Mutating a nanobody against a plant acetyltransferase subunit

The target was the auxiliary subunit of a putative acetyltransferase A from Pentapetalae, or possibly one domain of it. Its binding site was a mostly helical surface flanked by loops.

Target sequence: MDEQKETEDVEELTKAIAFKPELQMLHLRAAFYESMSDYDLALRDCEAALCLDPNHKETLELYNRTLKESAEFYT

Starting nanobody sequence: QVQLVESGGGLVQAGGSLRLSCAASGITSRRYLIAWYRQDPGKQRALVARILAFGVVQYDDSVKGRFTISRDNAKNTVHLQMNSLKPEDTAVYYCNAIVAGDLGDYWGQGTQVTVSS

Here is the predicted structure of the unmutated complex.
């Protein structure tokens, strides 16, 4: 249920971003991707948002958290 | 374990150039960021430049157009090319790494950059 809602929100955000990319839209889509464990997509949206505002604290925090969460394998 | 070793610091006259290197070992993922910070006496470390996992770069406004950050993925080394150096660039420079799937926050021991007028 939450995944279906998140997928629908991502689709709506993707349409908005295609029309006019804005910091808050990219940040929000990154947050949904992180919640969905789509870590590479989250990281890419964070990087795009940080191109618009390199000092956006919430996006930096999301980026750093997502990077640390994206572990797949450890020996 | 991730270890970071800075090199390339030194004494240079204003207007000169230095190339700092941060050699990383023990990195277990291709997704990592490297940042350069500077520390002035009595102050907190401040971001100078950062290169993100997918290649986006960030610069402090005071160094834009003079400093260039780059990554050599074959050697897990990040460079900071410092051109048109000013006395106010004098500081200890540290590299910092955040690595995918690693909870550690890794720092080098620092390299001194001194720019004489």
């Amino acid at each position: 249920m939450d995944e279906q809602k998140e997928t629908e929100d991502v689709e709506e955000l993707t349409k908005a971003i295609a029309f006019k990319p804005e910091l808050q839209m990219l940040h929000l889509r990154a947050a949904f991707y992180e919640s969905m464990s789509d870590y590479d997509l989250a990281l890419r949206d964070c990087e795009a948002a940080l191109c618009l505002d390199p000092n956006h604290k919430e996006t930096l925090e999301l980026y750093n958290r997502t990077l640390k969460e994206s572990a797949e394998f450890y020996t | 374990q991730v270890q970071l070793v800075e090199s390339g610091g030194g004494l240079v006259q204003a207007g000169g150039s230095l190339r700092l290197s941060c050699a990383a070992s023990g990195i277990t993922s291709r997704r990592y960021l490297i940042a350069w910070y500077r520390q002035d006496p009595g102050k907190q470390r401040a971001l100078v430049a950062r290169i993100l996992a997918f290649g986006v770069v960030q610069y402090d406004d005071s160094v834009k157009g003079r400093f260039t950050i780059s990554r050599d993925n074959a050697k897990n080394t990040v460079h900071l090319q410092m051109n048109s150096l000013k006395p106010e660039d004098t500081a200890v420079y540290y590299c910092n790494a955040i690595v995918a799937g690693d909870l550690g926050d890794y720092w080098g021991q620092g390299t001194q950059v001194t720019v004489s007028s």

On the target's helices, charged D40, R44, E47 and K68 lay among L43, Y63 and L67, which offered hydrophobic surface. All structures and outcomes described here came from computation, and none was measured. Each mutant was made from the current lead, the best design up to that point, beginning with the starting nanobody.

The first mutant combined Y32K, G101Q and D102Q. In CDR1, Y32 had no steady contact; in CDR3, G101 made backbone hydrogen bonds with target L67 and K68, and D102 grazed K68. Predicted binding after these mutations was greatly reduced. No reliable pose emerged. Glutamine may have disfavored a backbone shape that glycine allowed, but the three effects could not be separated.

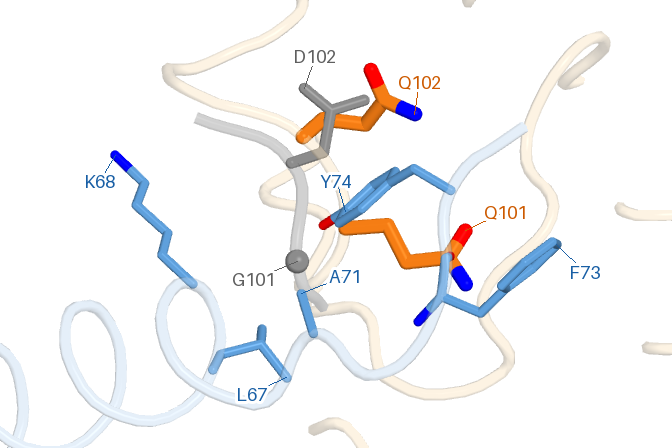
G101Q and D102Q overlaid on the lead's pose near target L67, K68, A71, F73 and Y74, with old side chains gray, new ones orange and target residues blue. The close-ups each come from a single predicted structure, whose polar contacts are dashed; only those that persist from model to model count as bonds in the text.

Next came A53E, F54Y and G101R. In CDR2, the backbone of A53 hydrogen-bonded to target E47 and Y63, and F54 lay against target D40, L43, R44 and E47; G101 held its backbone bonds. With these mutations in place, predicted engagement was far worse than the lead's. The nanobody could not be placed confidently, and repulsion between the new glutamate and target E47 was one possible cause.

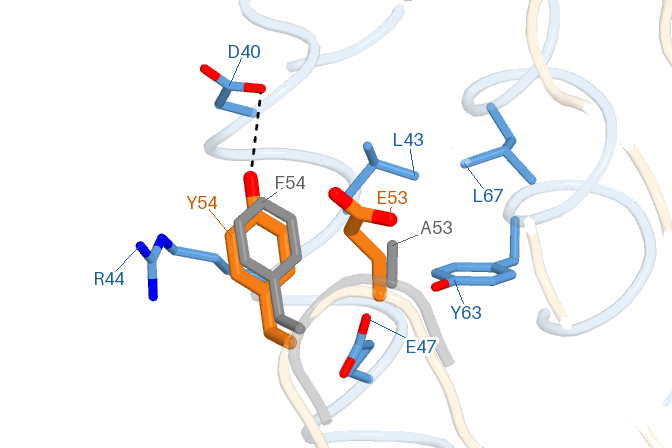
F54Y and A53E beside target D40, L43, R44, E47, Y63 and L67.

L52G removed a CDR2 side chain that rested on target E47 and Y63. This mutant underperformed the current lead by a wide predicted margin. It had no dependable pose, probably because glycine both removed packing surface and loosened the loop.

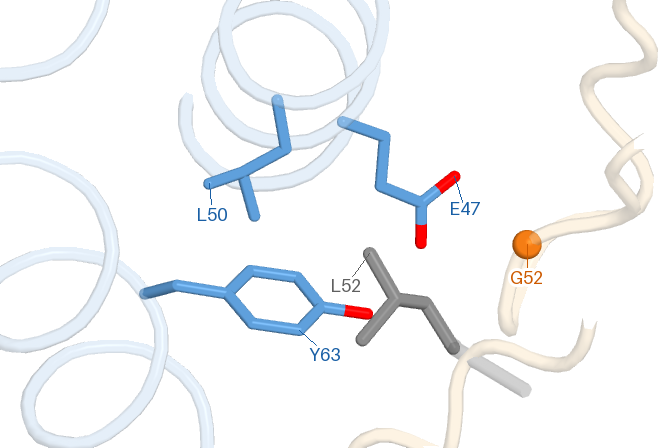
L52G beside target E47, L50 and Y63.

L52I, V56Y and A100F changed the same leucine, a valine touching target E47 and C51, and an alanine touching target L67. If adopted, they were expected to leave the current lead much the better binder. No convincing complex formed. Two added rings may have crowded the interface, or isoleucine's earlier branch may have fitted poorly.

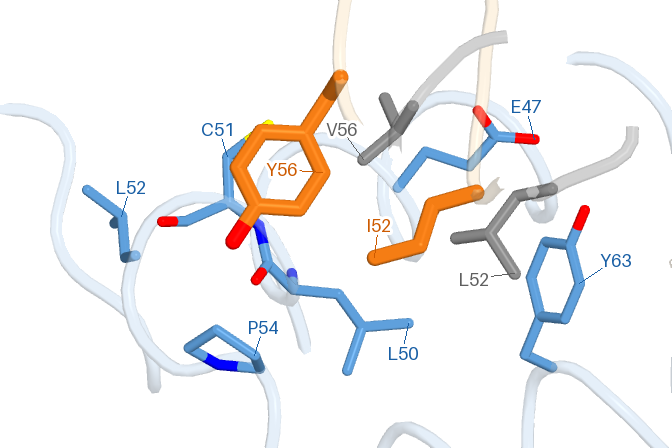
Nanobody mutations L52I and V56Y overlaid on the lead's pose near target E47, L50, C51, P54 and Y63.

R31K replaced a CDR1 arginine that packed against target D40, formed a salt bridge with it, and hydrogen-bonded to the backbone of target S70. The mutation was predicted to make a tighter binder. Lysine kept only the salt bridge, so the contacts did not explain the gain. R31K was carried forward.

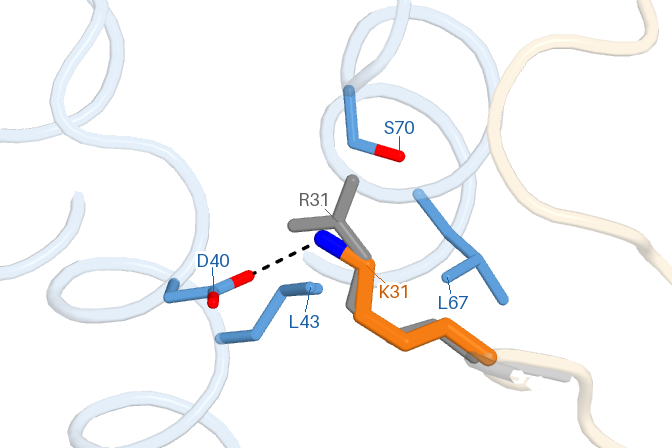
R31K beside target D40, L43, L67 and S70.

Y32D, D102Q and G104I altered peripheral residues: Y32 now brushed target L67, and the other two brushed target K68. Computed binding fell sharply, and no trustworthy pose remained. Such light contacts hardly explained the loss, although these residues may have supported the shapes of their loops.

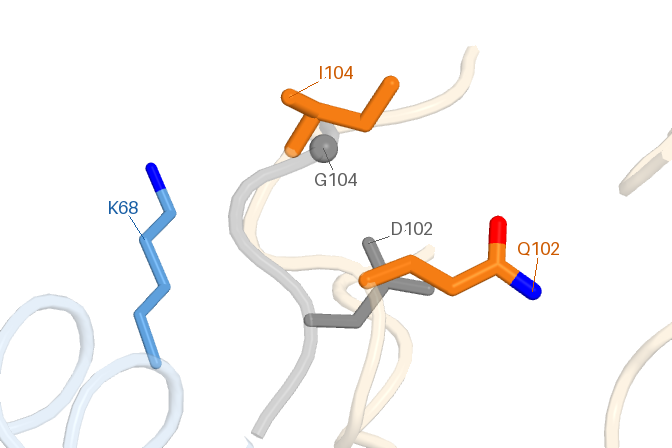
D102Q and G104I beside target K68.

L52G was then tried on the lead containing K31, again removing the leucine against target E47 and Y63. With glycine there, modelled engagement was far poorer. The pose was again uncertain, suggesting that the leucine mattered in both backgrounds.

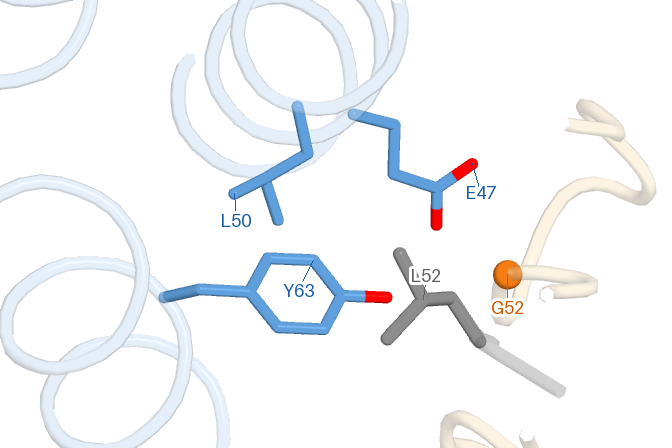
L52G near target E47, L50 and Y63.

F54Q replaced the ring lying across target D40, L43, R44 and E47. In the predictions, it fell far behind the current lead and found no clear placement. Even charged side chains have carbon stems on which a ring can rest, and the smaller, polar glutamine probably covered these and L43 poorly.

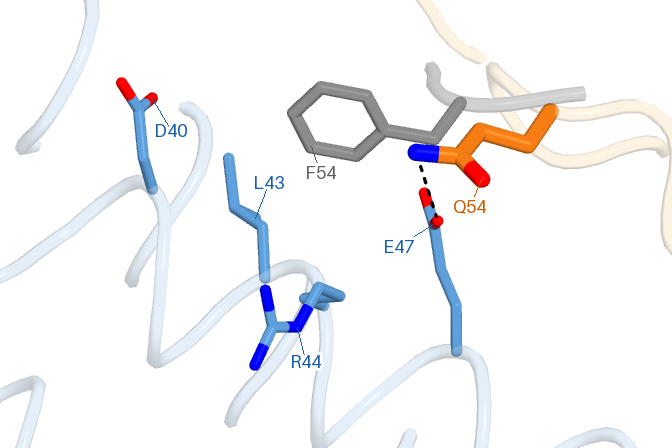
F54Q beside target D40, L43, R44 and E47.

A53S added a hydroxyl to the residue whose backbone bonded to target E47 and Y63. Were it adopted, the predicted result would be a much weaker binder. No reliable pose was found, perhaps because this position had little room for a polar group needing its own bonding partner.

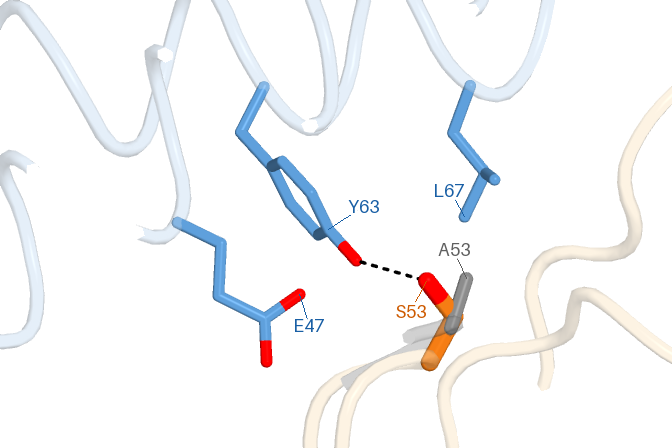
A53S beside target E47, Y63 and L67.

Q58N shortened a CDR2 side chain that touched target P54 and hydrogen-bonded to its backbone. This made a far tighter binder in the prediction. N58 still touched P54 but bonded instead to the backbone of target L50. Nanobody R50 gained a bond to the P54 backbone, and nanobody L52 gained packing against target L50. The shorter amide apparently let several neighbors settle against the target. Q58N joined R31K in the current lead.

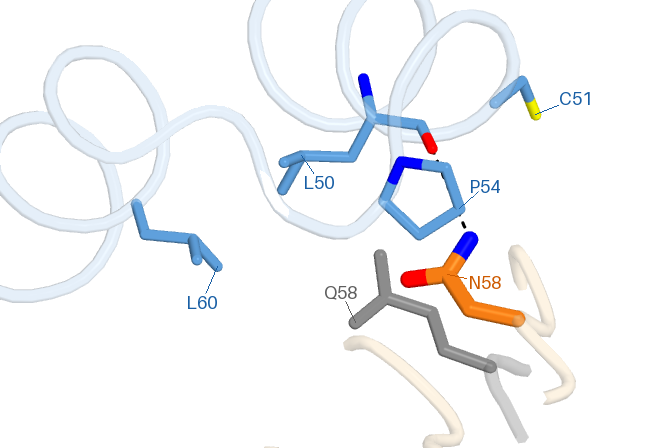
Q58N beside target L50, C51, P54 and L60.

T28I, V56A and V99I came together. T28 had no steady contact, V56 touched target E47 and C51, and V99 grazed target L67 and K68. Predicted binding improved. A56 kept its packing and backbone bond with E47 but lost C51, I99 remained peripheral, and I28 grazed target F73. Nanobody S29 and R30 now packed against F73, while K31 bonded to the backbone of target A71. A closer fit of CDR1 to this target loop may have helped, though no single mutation could be credited. All three were kept.

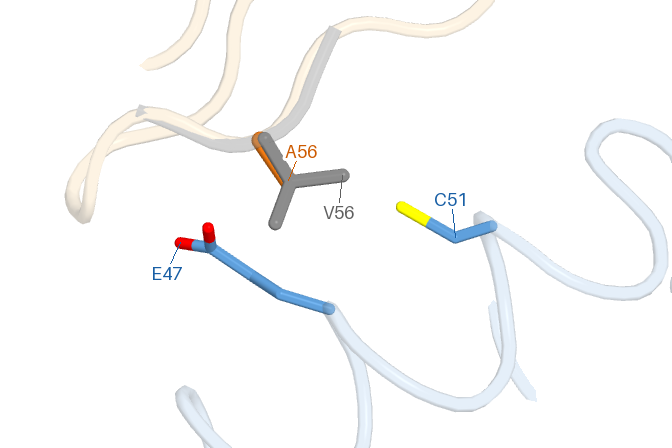
V56A beside target E47 and C51.

K31E, F54G and G101S involved all three CDRs. K31 paired with target D40 and contacted the loop from A71 to Y74, F54 now also reached target Y74, and G101 bonded to target L67, K68 and S70. With these mutations, predicted engagement was far worse, and no credible pose emerged. Placing a negative charge beside D40 and deleting the ring were both plausible causes.

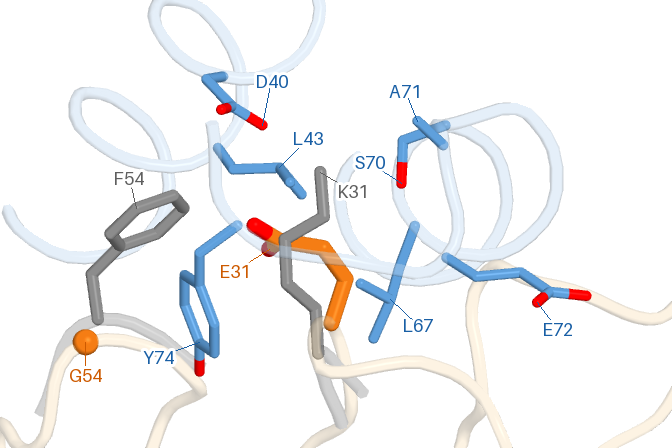
F54G and K31E overlaid on the lead's pose near target D40, L43, A71, E72 and Y74.

F54L, N58R and D102A changed that same ring, the amide bonded to target L50, and the aspartate skimming target K68. The set greatly underperformed the current lead in the computation and gave no dependable pose. Arginine may have been too long for a position that favored asparagine over glutamine, although its effect was not isolated.

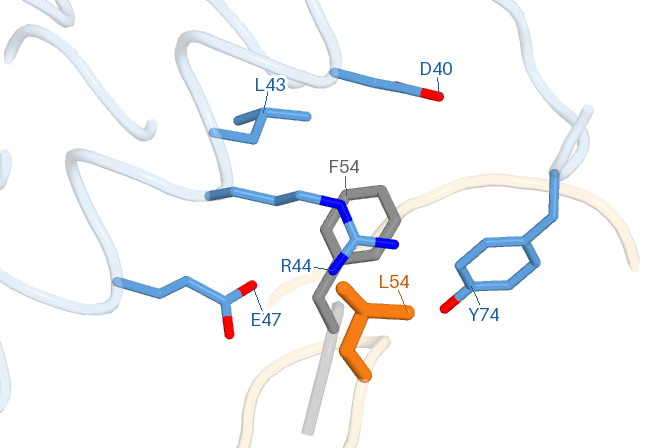
F54L overlaid on the lead's pose near target D40, L43, R44, E47 and Y74.

L52N put an amide in place of the leucine packed against target E47, L50 and Y63. If it were accepted, the current lead was predicted to remain by far the better binder. The pose was unresolved. Since asparagine approaches leucine in size, this result and those for glycine suggested a need for nonpolar bulk.

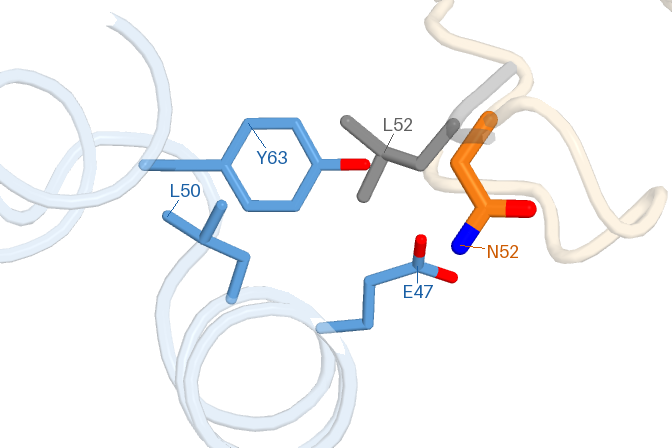
L52N overlaid on the lead's pose near target E47, L50 and Y63.

I28M changed a residue in glancing contact with target F73. The predicted binder was neither appreciably tighter nor looser. M28 made no steady contact, and the salt bridge from nanobody R30 to target E72 disappeared, as did the bond from G101 to target S70. These interactions therefore seemed dispensable here. The current lead kept I28.

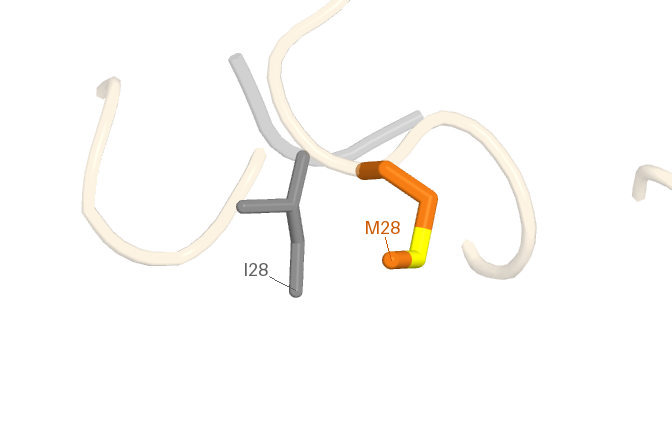
I28M, with no target residue near enough to be drawn.

S29T, R30N and A53V followed. S29 and R30 lay against target F73, R30 also paired with target E72, and the A53 backbone bonded to target E47, Y63 and Y74. Modelled binding dropped steeply. V53 packed against target Y63 and L67 and kept its bonds except that to Y74. However, T29 and N30 made no steady contacts, and K31 lost its bonds to target D40, A71 and E72. The added packing apparently could not offset the loosening of CDR1.

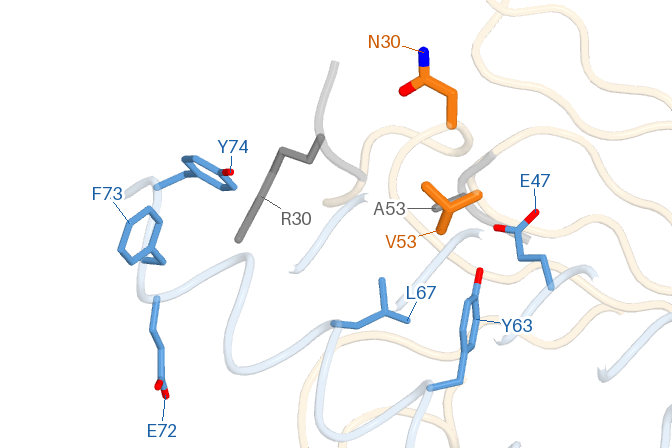
A53V and R30N beside target E47, Y63, L67, E72, F73 and Y74.

F54R exchanged the ring contacting target D40, L43, R44, E47 and Y74 for a long, positive side chain. With arginine in place, predicted engagement was worse than the lead's. R54 formed a salt bridge with D40 and kept the packing on L43, R44 and E47, while A53 gained contact with target L67. Yet position 54 no longer reached Y74, S29 left target F73, and R30 left target E72. Arginine's long stem probably replaced the ring better than glutamine had, but only in part.

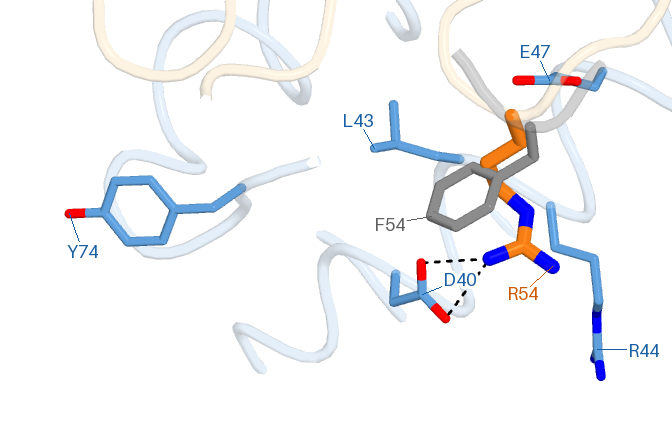
F54R beside target D40, L43, R44, E47 and Y74.

A53W, F54R and N58D combined that exchange with changes to the alanine bonded to target E47, Y63 and Y74 and the asparagine bonded to target L50. This set stood far below the current lead in predicted binding and had no clear pose. Because F54R alone had cost less, tryptophan's bulk, aspartate's inability to donate the hydrogen bond, or both likely added to the loss.

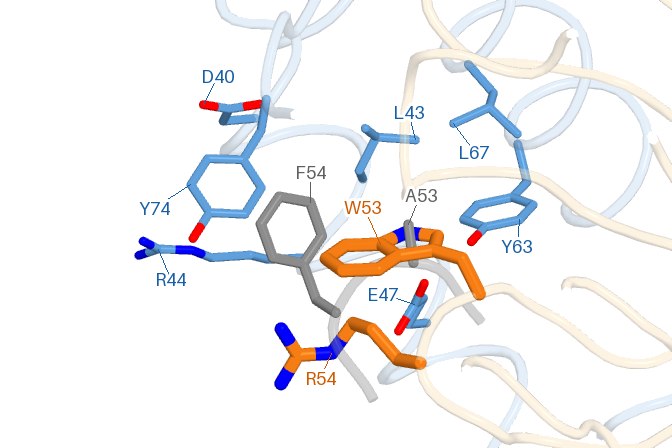
F54R and A53W beside target D40, L43, R44, E47, Y63, L67 and Y74.

The best design overall carried T28I, R31K, V56A, Q58N and V99I. It had a confidently modelled interface and was predicted to bind far better than the starting nanobody.

Final sequence: QVQLVESGGGLVQAGGSLRLSCAASGIISRKYLIAWYRQDPGKQRALVARILAFGAVNYDDSVKGRFTISRDNAKNTVHLQMNSLKPEDTAVYYCNAIIAGDLGDYWGQGTQVTVSS

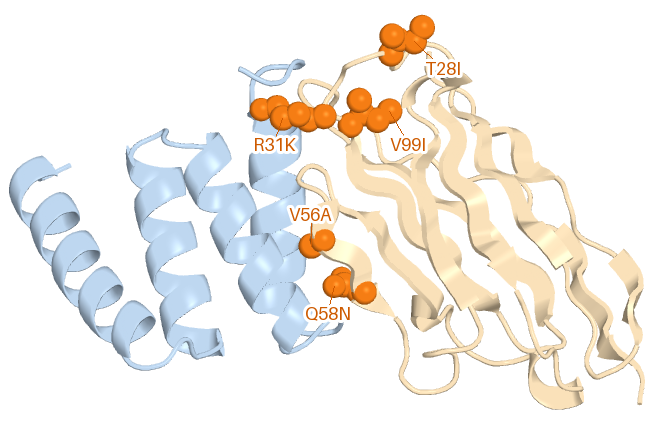
The final complex, with the target pale blue, the nanobody pale orange and the mutated side chains as orange spheres.

The predictions favored a binder whose CDR2 backbone hydrogen-bonded to target E47, with nonpolar leucine at 52, small alanine at 53, aromatic phenylalanine at 54 and a short amide at 58 reaching target L50. In CDR1 they favored lysine at 31 opposite target D40, with S29 and R30 against target F73. Nanobody L33, I98 and A100 covered target L67, while G101 supplied backbone bonds. The predictions argued against removing hydrophobic bulk at 52 or 54 and against enlarging 53. Less certainly, since these mutations came only in combinations, they also disfavored reversing the charge at 31, adding charge at 58 and replacing G101.